# Swapping residues in a minibinder against a Gulosibacter regulator

The target was a helix-turn-helix transcriptional regulator from Gulosibacter, or possibly one domain of it: MLIVQPGRGSTVELQEESDLKDAELLEAGISRRTLMHDRRRDHVPTRRSVERLGELGAEFRTVPSLPVRLLVFDRNKAIVSRHREKNDPAALVIRDPDVAMVFARLFDTVWDYATPFEICPDEAESADAVKLSATQQAILEGLSIGMTDEALASRLQMSVRTCRRHISQLFEILGADSRFQAGVLAARRGWL

The starting design was a 64-residue minibinder: MSINKLIVFVPYGKISVEYLKEKGNSREEIEEIFQLLELMGSVFPDNDPALDKAIEKIRKELSQ

The predicted pose of the binder on its target:
């Protein structure tokens, strides 16, 4: 399979679910080559996925720019997201082997110049990987949509003082000095 | 020969086995389209509820 995966990356949960399914395909003998955006190299769930699936023979490379979501199967079938950016989600299924081969050859060209993305087990295996509590995750999500401490405390049925203590603990976990920085660091960790 | 059968537009909100039949696809062609949609839903770890609903709808219709 040839895969072009634009975007910033998934949450930990979504990535782990996908990795299980991808591992099954790899164990069944289906090869995988994936092109990702360069920014994905800093995304913790992506790094873990690359390490796990790389041990099963999956190959990953990164590039500075990716235009579309594409899957090419057997070099004779393809599916591409029709992006209209106005909430009209659709795909184009390409069953023409000549058109699919064009996509496969374009993939090969980009692949040859793409930067290999490999993770050593010790780089991906952070024994200090932190999991947020349900309360911490709810607070993080509320902050990400711009809620005030008072609104968030009310929504979670806690005092403002207790809510602020949780926010402070969350900032310590992230190493964040501001709400904006907390958002960036949380997204990189796959918590958003 | 219908060129629409070689490149098939799949609107997630309107797709069904009937939609694909109306576009001239055989049962075998619909099953191939469905397998590609399932694969896309599996290999992209995105939260895409529209695709998930489309896959589940077609799966139920094909199992009839």
């Amino acid at each position: 399979m040839l895969i072009v995966q634009p975007g910033r990356g998934s949450t930990v949960e979504l990535q782990e679910e996908s990795d299980l399914k991808d591992a099954e395909l790899l164990e069944a003998g289906i090869s995988r080559r994936t092109l990702m955006h360069d920014r994905r190299r800093d995304h913790v769930p992506t790094r873990r996925s690359v390490e796990r699936l790389g041990e099963l023979g999956a190959e990953f490379r990164t590039v500075p720019s990716l235009p579309v979501r594409l899957l090419v199967f057997d070099r004779n079938k393809a599916i591409v997201s029709r992006h209209r950016e106005k909430n009209d989600p659709a795909a184009l299924v390409i069953r023409d082997p000549d058109v699919a081969m064009v996509f496969a050859r374009l993939f090969d060209t980009v692949w040859d110049y793409a930067t290999p993305f490999e993770i050593c087990p010790d780089e991906a295996e952070s024994a200090d990987a932190v999991k947020l509590s349900a309360t911490q995750q709810a607070i993080l999500e509320g902050l990400s949509i711009g809620m005030t401490d008072e609104a968030l405390a009310s929504r979670l049925q806690m005092s403002v003082r207790t809510c602020r203590r949780h926010i402070s603990q969350l900032f310590e976990i992230l190493g964040a000095d501001s709400r904006f920085q907390a958002g960036v660091l949380a997204a990189r960790r796959g918590w958003l | 020969m219908s060129i629409n059968k070689l490149i098939v537009f799949v609107p997630y909100g309107k797709i069904s086995v009937e939609y694909l039949k109306e576009k001239g696809n055989s049962r075998e062609e619909i099953e191939e389209i469905f397998q590609l949609l399932e694969l896309m839903g599996s290999v992209f770890p995105d939260n895409d509820p529209a695709l998930d609903k489309a896959i589940e709808k077609i799966r139920k219709e094909l199992s009839q």

In the starting model, the binder's strand paired with a target strand around A91 and V93. The binder's second helix ran from target R95 across target I79 and L71, and the following loop reached target Q5, S18 and R69. Below, residues belong to the binder unless marked as the target's.

All structures and binding outcomes here were computed from models, not measured. Each candidate was compared with its parent, the best design so far.

## K5->L + E29->H + E32->H

E29 and E32, on the second helix, formed salt bridges with target R95, and E32 also touched target K77. Loop residue K5 made a backbone hydrogen bond with the same arginine. My guess from the prediction is that these swaps weakened binding, and the parent stayed.

H29 still rested against target R95, while L5 and H32 only grazed it. Mostly neutral histidines probably made poor partners for its positive charge, though no swap was tested alone.

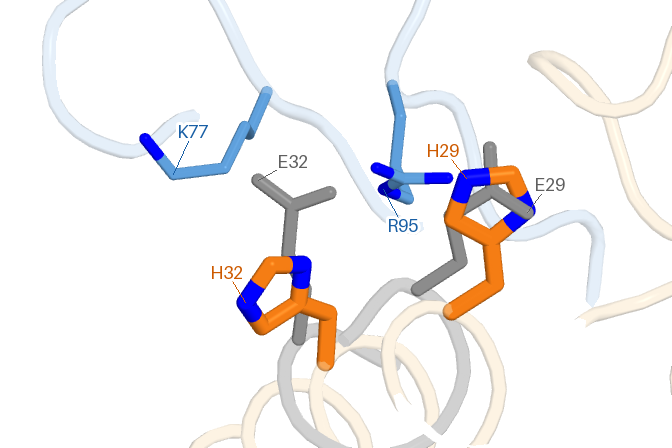
E29->H and E32->H near target K77 and R95, with old side chains gray, new ones orange and target residues blue. In every panel, a dashed line is a polar contact in that particular model; the description keeps to bonds found in a majority of the models.

## D48->A

Loop residue D48 only brushed target R69. The swap appeared inconsequential for predicted binding and was not kept.

A48 made a similarly faint contact with target P89, suggesting that the acid had contributed little.

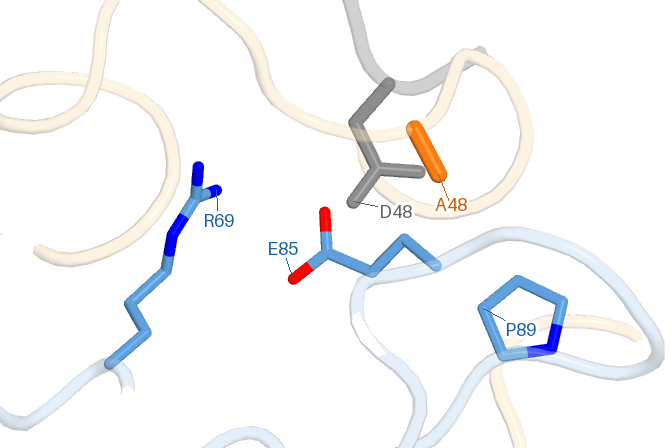
D48->A with target R69, E85 and P89.

## F44->M

F44, in the loop after the second helix, lay against target I3, Q5, R69 and L71. Taken on its own, this swap appeared to favor binding in the model, and the candidate became the parent.

M44 traded target L71 for L70 and added a backbone hydrogen bond with target R69, while D46 gained a hydrogen bond to target Q5. A flexible side chain may have let this loop settle more comfortably.

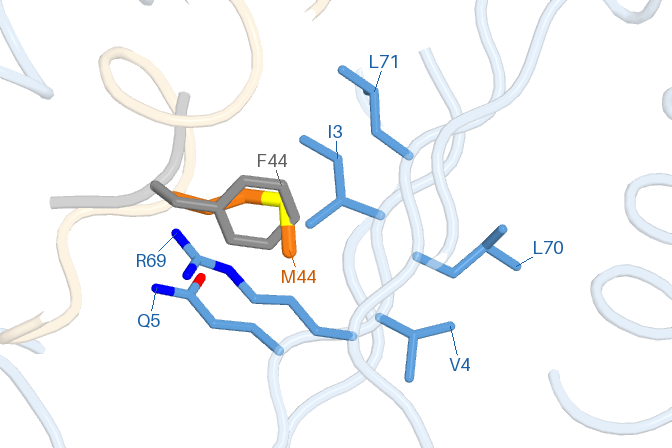
F44->M among target I3, Q5, R69, L70 and L71.

## L6->K + V43->T + M44->F

L6, just before the strand, paired its backbone with target R95 and D96. V43 touched target I3, D22 and R32, and M44 sat between target I3, Q5, R69 and L70. It seemed from the prediction that this candidate bound more strongly than the parent, and all three swaps were carried forward.

K6 added packing against target R95. T43 touched target M1 and D22 and made a backbone hydrogen bond with target R69. The restored F44 found a different home, against target Q5, T34, M36, R40, T46 and F60, with backbone hydrogen bonds to target Q5, S18 and D22. That reseating plausibly helped, but no single swap can take the credit.

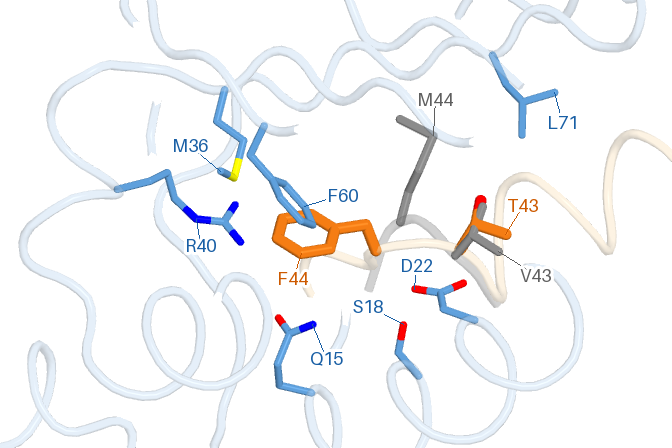
M44->F and V43->T with target S18, D22, M36, R40 and F60.

## I3->K + E32->D + T43->D

I3, near the chain's start, had no lasting target contact. E32 formed a salt bridge with target R95, and T43 touched target M1, D22 and R69. Predicted binding went down with these swaps, so they were dropped.

D32 kept its bridge and D43 formed one with target R32, but T43's contacts disappeared, as did F44's hydrogen bond to target Q5. An acid near target D22 may have unsettled the loop.

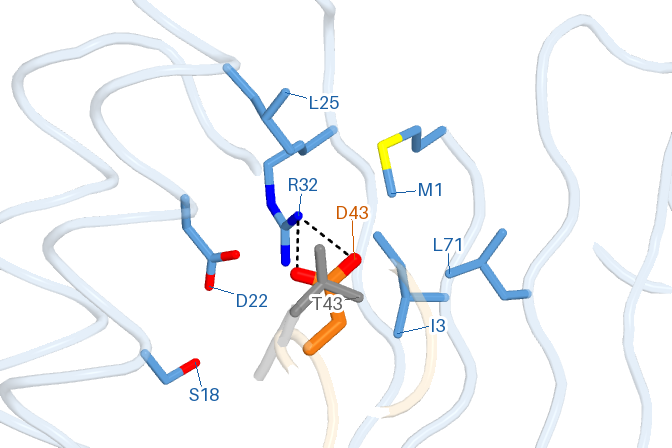
T43->D with target M1, S18, D22 and R32.

## E32->D

E32 leaned on target R95 and paired with its charge. My guess from the model is that shortening it left binding unchanged. The parent stayed.

D32 preserved both interactions, so either acid apparently reached far enough. This pointed suspicion for the previous loss toward T43->D or I3->K.

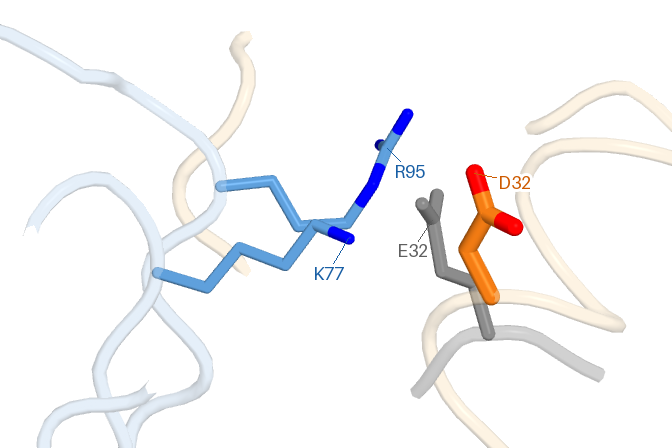
E32->D beside target K77 and R95.

## I7->H

I7, on the strand, rested against target I94. The swap appeared detrimental to predicted binding and was discarded.

H7 still touched target I94, but F9 lost target L92, and K5 and K6 lost contacts with target R95. New salt bridges elsewhere evidently did not compensate. Greasy, beta-branched isoleucine probably suited both the strand and its nonpolar neighbor better than a polar ring did.

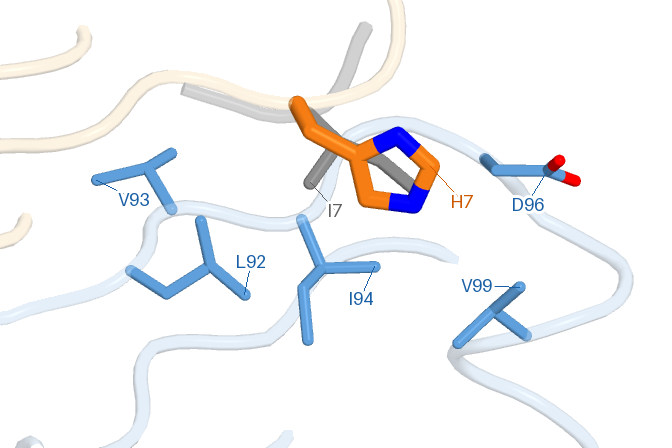
I7->H with target L92, V93, I94, D96 and V99.

## I33->T

I33, on the second helix, contacted target V93. Taken on its own, the swap appeared to disfavor computed binding, so isoleucine stayed.

T33 kept that contact and added a hydrogen bond to target R95. The bond probably could not repay the loss of hydrophobic bulk over the valine.

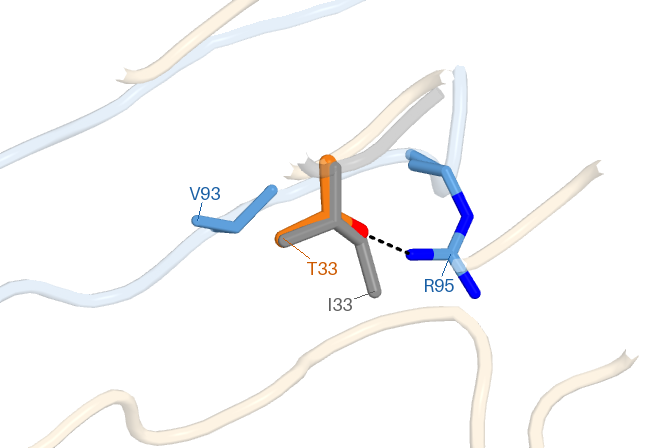
I33->T beside target V93 and R95.

## Q35->E

Q35 sat on the second helix without a consistent target partner. It seemed that this candidate bound about as strongly as the parent in the model, and it was not adopted.

E35 found no partner either, which likely explains why the added charge mattered little.

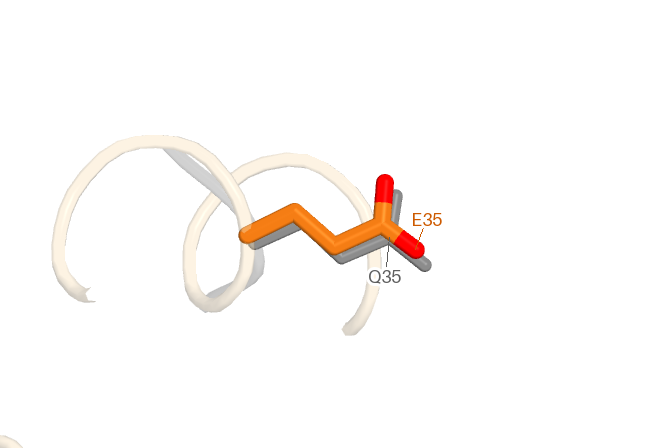
Q35->E, with no target residue close enough to draw.

## E29->D + E32->D + L39->M

Both glutamates formed salt bridges with target R95, while L39, farther along the helix, skimmed target M1, L25, L71 and F73. Predicted binding stayed put, and so did the parent.

Both aspartates held their bridges, and M39 sat more firmly against target M1 and F73. Conserving each position's chemistry apparently preserved the interface, with no net reward for the closer packing.

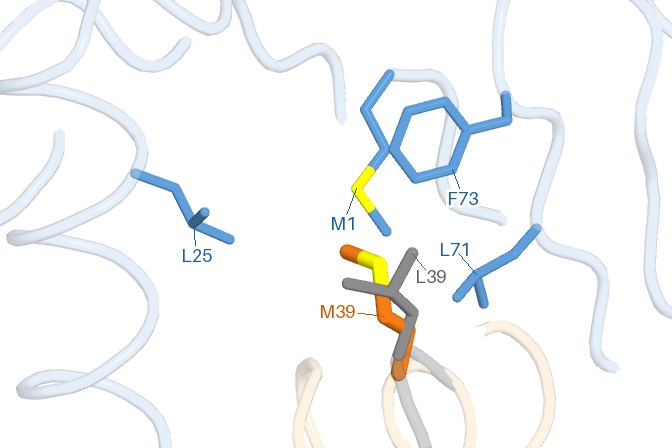
L39->M among target M1, L25, L71 and F73.

## K6->P

K6 lay against target R95 and D96 and hydrogen-bonded to their backbone. My guess, going by the computation, is that proline left binding unchanged. It was not carried forward.

P6 retained backbone pairing and contact with target D96. I7 lost target I94, while I3 and N4 gained contacts nearby. The lysine's charge therefore looked dispensable.

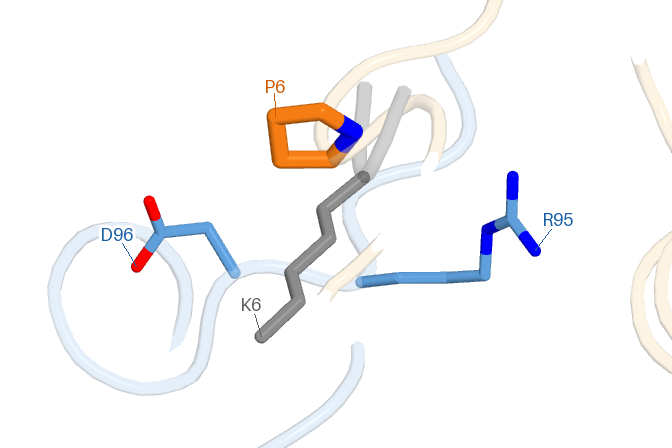
K6->P beside target R95 and D96.

## I7->S + I33->M + S42->L

I7 and I33 covered target I94 and V93, respectively, and S42, at the second helix's end, made a backbone hydrogen bond with target S18. The combination appeared severely detrimental to predicted binding and was rejected.

The model could not place this binder reliably, so contacts cannot explain the loss. Removing hydrophobic bulk at position 7 is one suspect, but either other swap could have contributed.

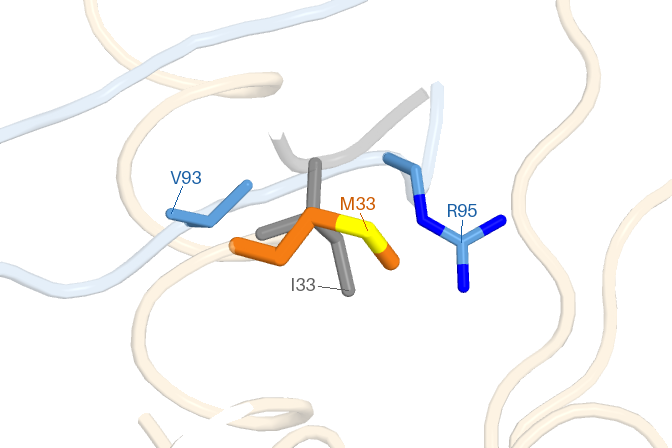
I33->M near target V93 and R95, with the candidate laid onto the parent's pose.

## E29->D

E29 lay alongside target R95 in a salt bridge. Taken on its own, this swap appeared binding-neutral in the prediction, and the parent was retained.

D29 made the same contacts. As at position 32, charge seemed to matter more than length.

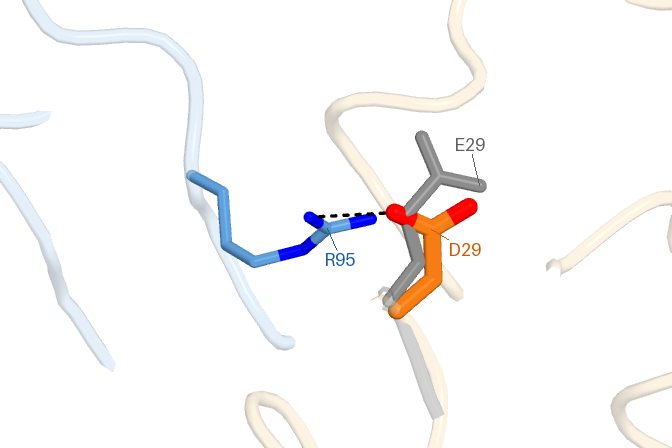
E29->D beside target R95.

## K6->M + I7->L + Y12->L

K6 touched target R95 and D96, and I7 touched target I94. Y12, just past the strand, spread over target P89, A90 and A91. It seemed from the model that this candidate bound far less strongly than the parent, and it was dropped.

M6 and L7 kept their partners, but L12 no longer reached target A91. F9 lost target L92, and M40 and T43 lost their backbone hydrogen bonds with target R69. Losing tyrosine's broad ring, isoleucine's strand preference or both may have shifted the binder, though the swaps were not separated.

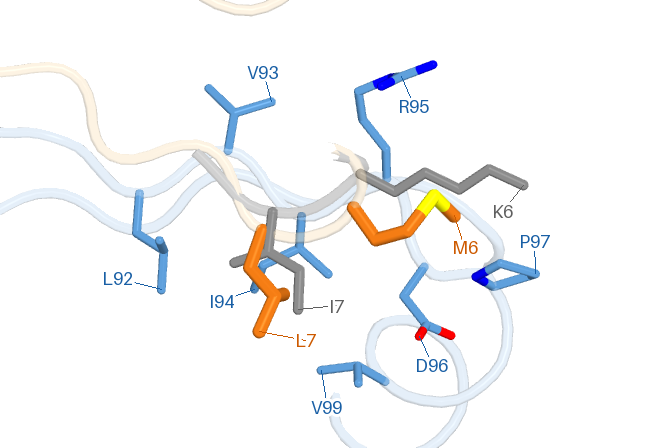
K6->M and I7->L along target L92, V93, I94, R95 and D96.

## M40->T

M40, on the second helix, nestled against target R69, L70, L71 and I79, with a backbone hydrogen bond to that arginine. Computed binding held steady with the swap, and methionine stayed.

T40 kept the hydrogen bond and its contacts with target L71 and I79. L36 picked up target F73 and I79, perhaps offsetting the smaller side chain.

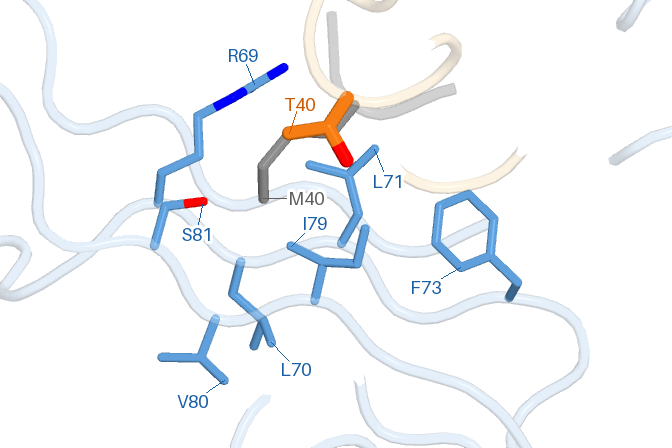
M40->T among target R69, L70, L71, F73 and I79.

## What this target wants from a binder

The best design overall came from the fourth candidate: MSINKKIVFVPYGKISVEYLKEKGNSREEIEEIFQLLELMGSTFPDNDPALDKAIEKIRKELSQ

It differed from the start by L6->K + V43->T, with position 44 back to phenylalanine. It was predicted to bind better than the start, through a confidently modelled interface.

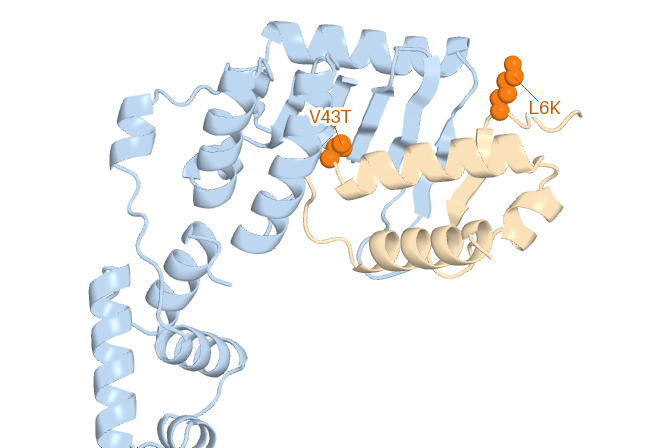
The final complex, with the target pale blue, the binder pale orange and the L6->K and V43->T side chains as orange spheres.

The predictions favored backbone pairing from binder positions 6, 8, 10 and 12 along the target's P89 to D96 stretch. They favored isoleucine at 7 and 33, over target I94 and V93, and acids of either length at 29 and 32, facing target R95. In the loop, the best combination had neutral T43 beside an aromatic F44 seated near target M36 and F60, although methionine had beaten phenylalanine in the starting background.

Positions 6, 35, 39, 40 and 48 each tolerated a change. The predictions argued against polar replacements at 7 and 33, even when these brought new hydrogen bonds. Less certainly, because the swaps came in groups, they argued against removing both acids near target R95, putting an acid at 43, or giving up the ring at 12.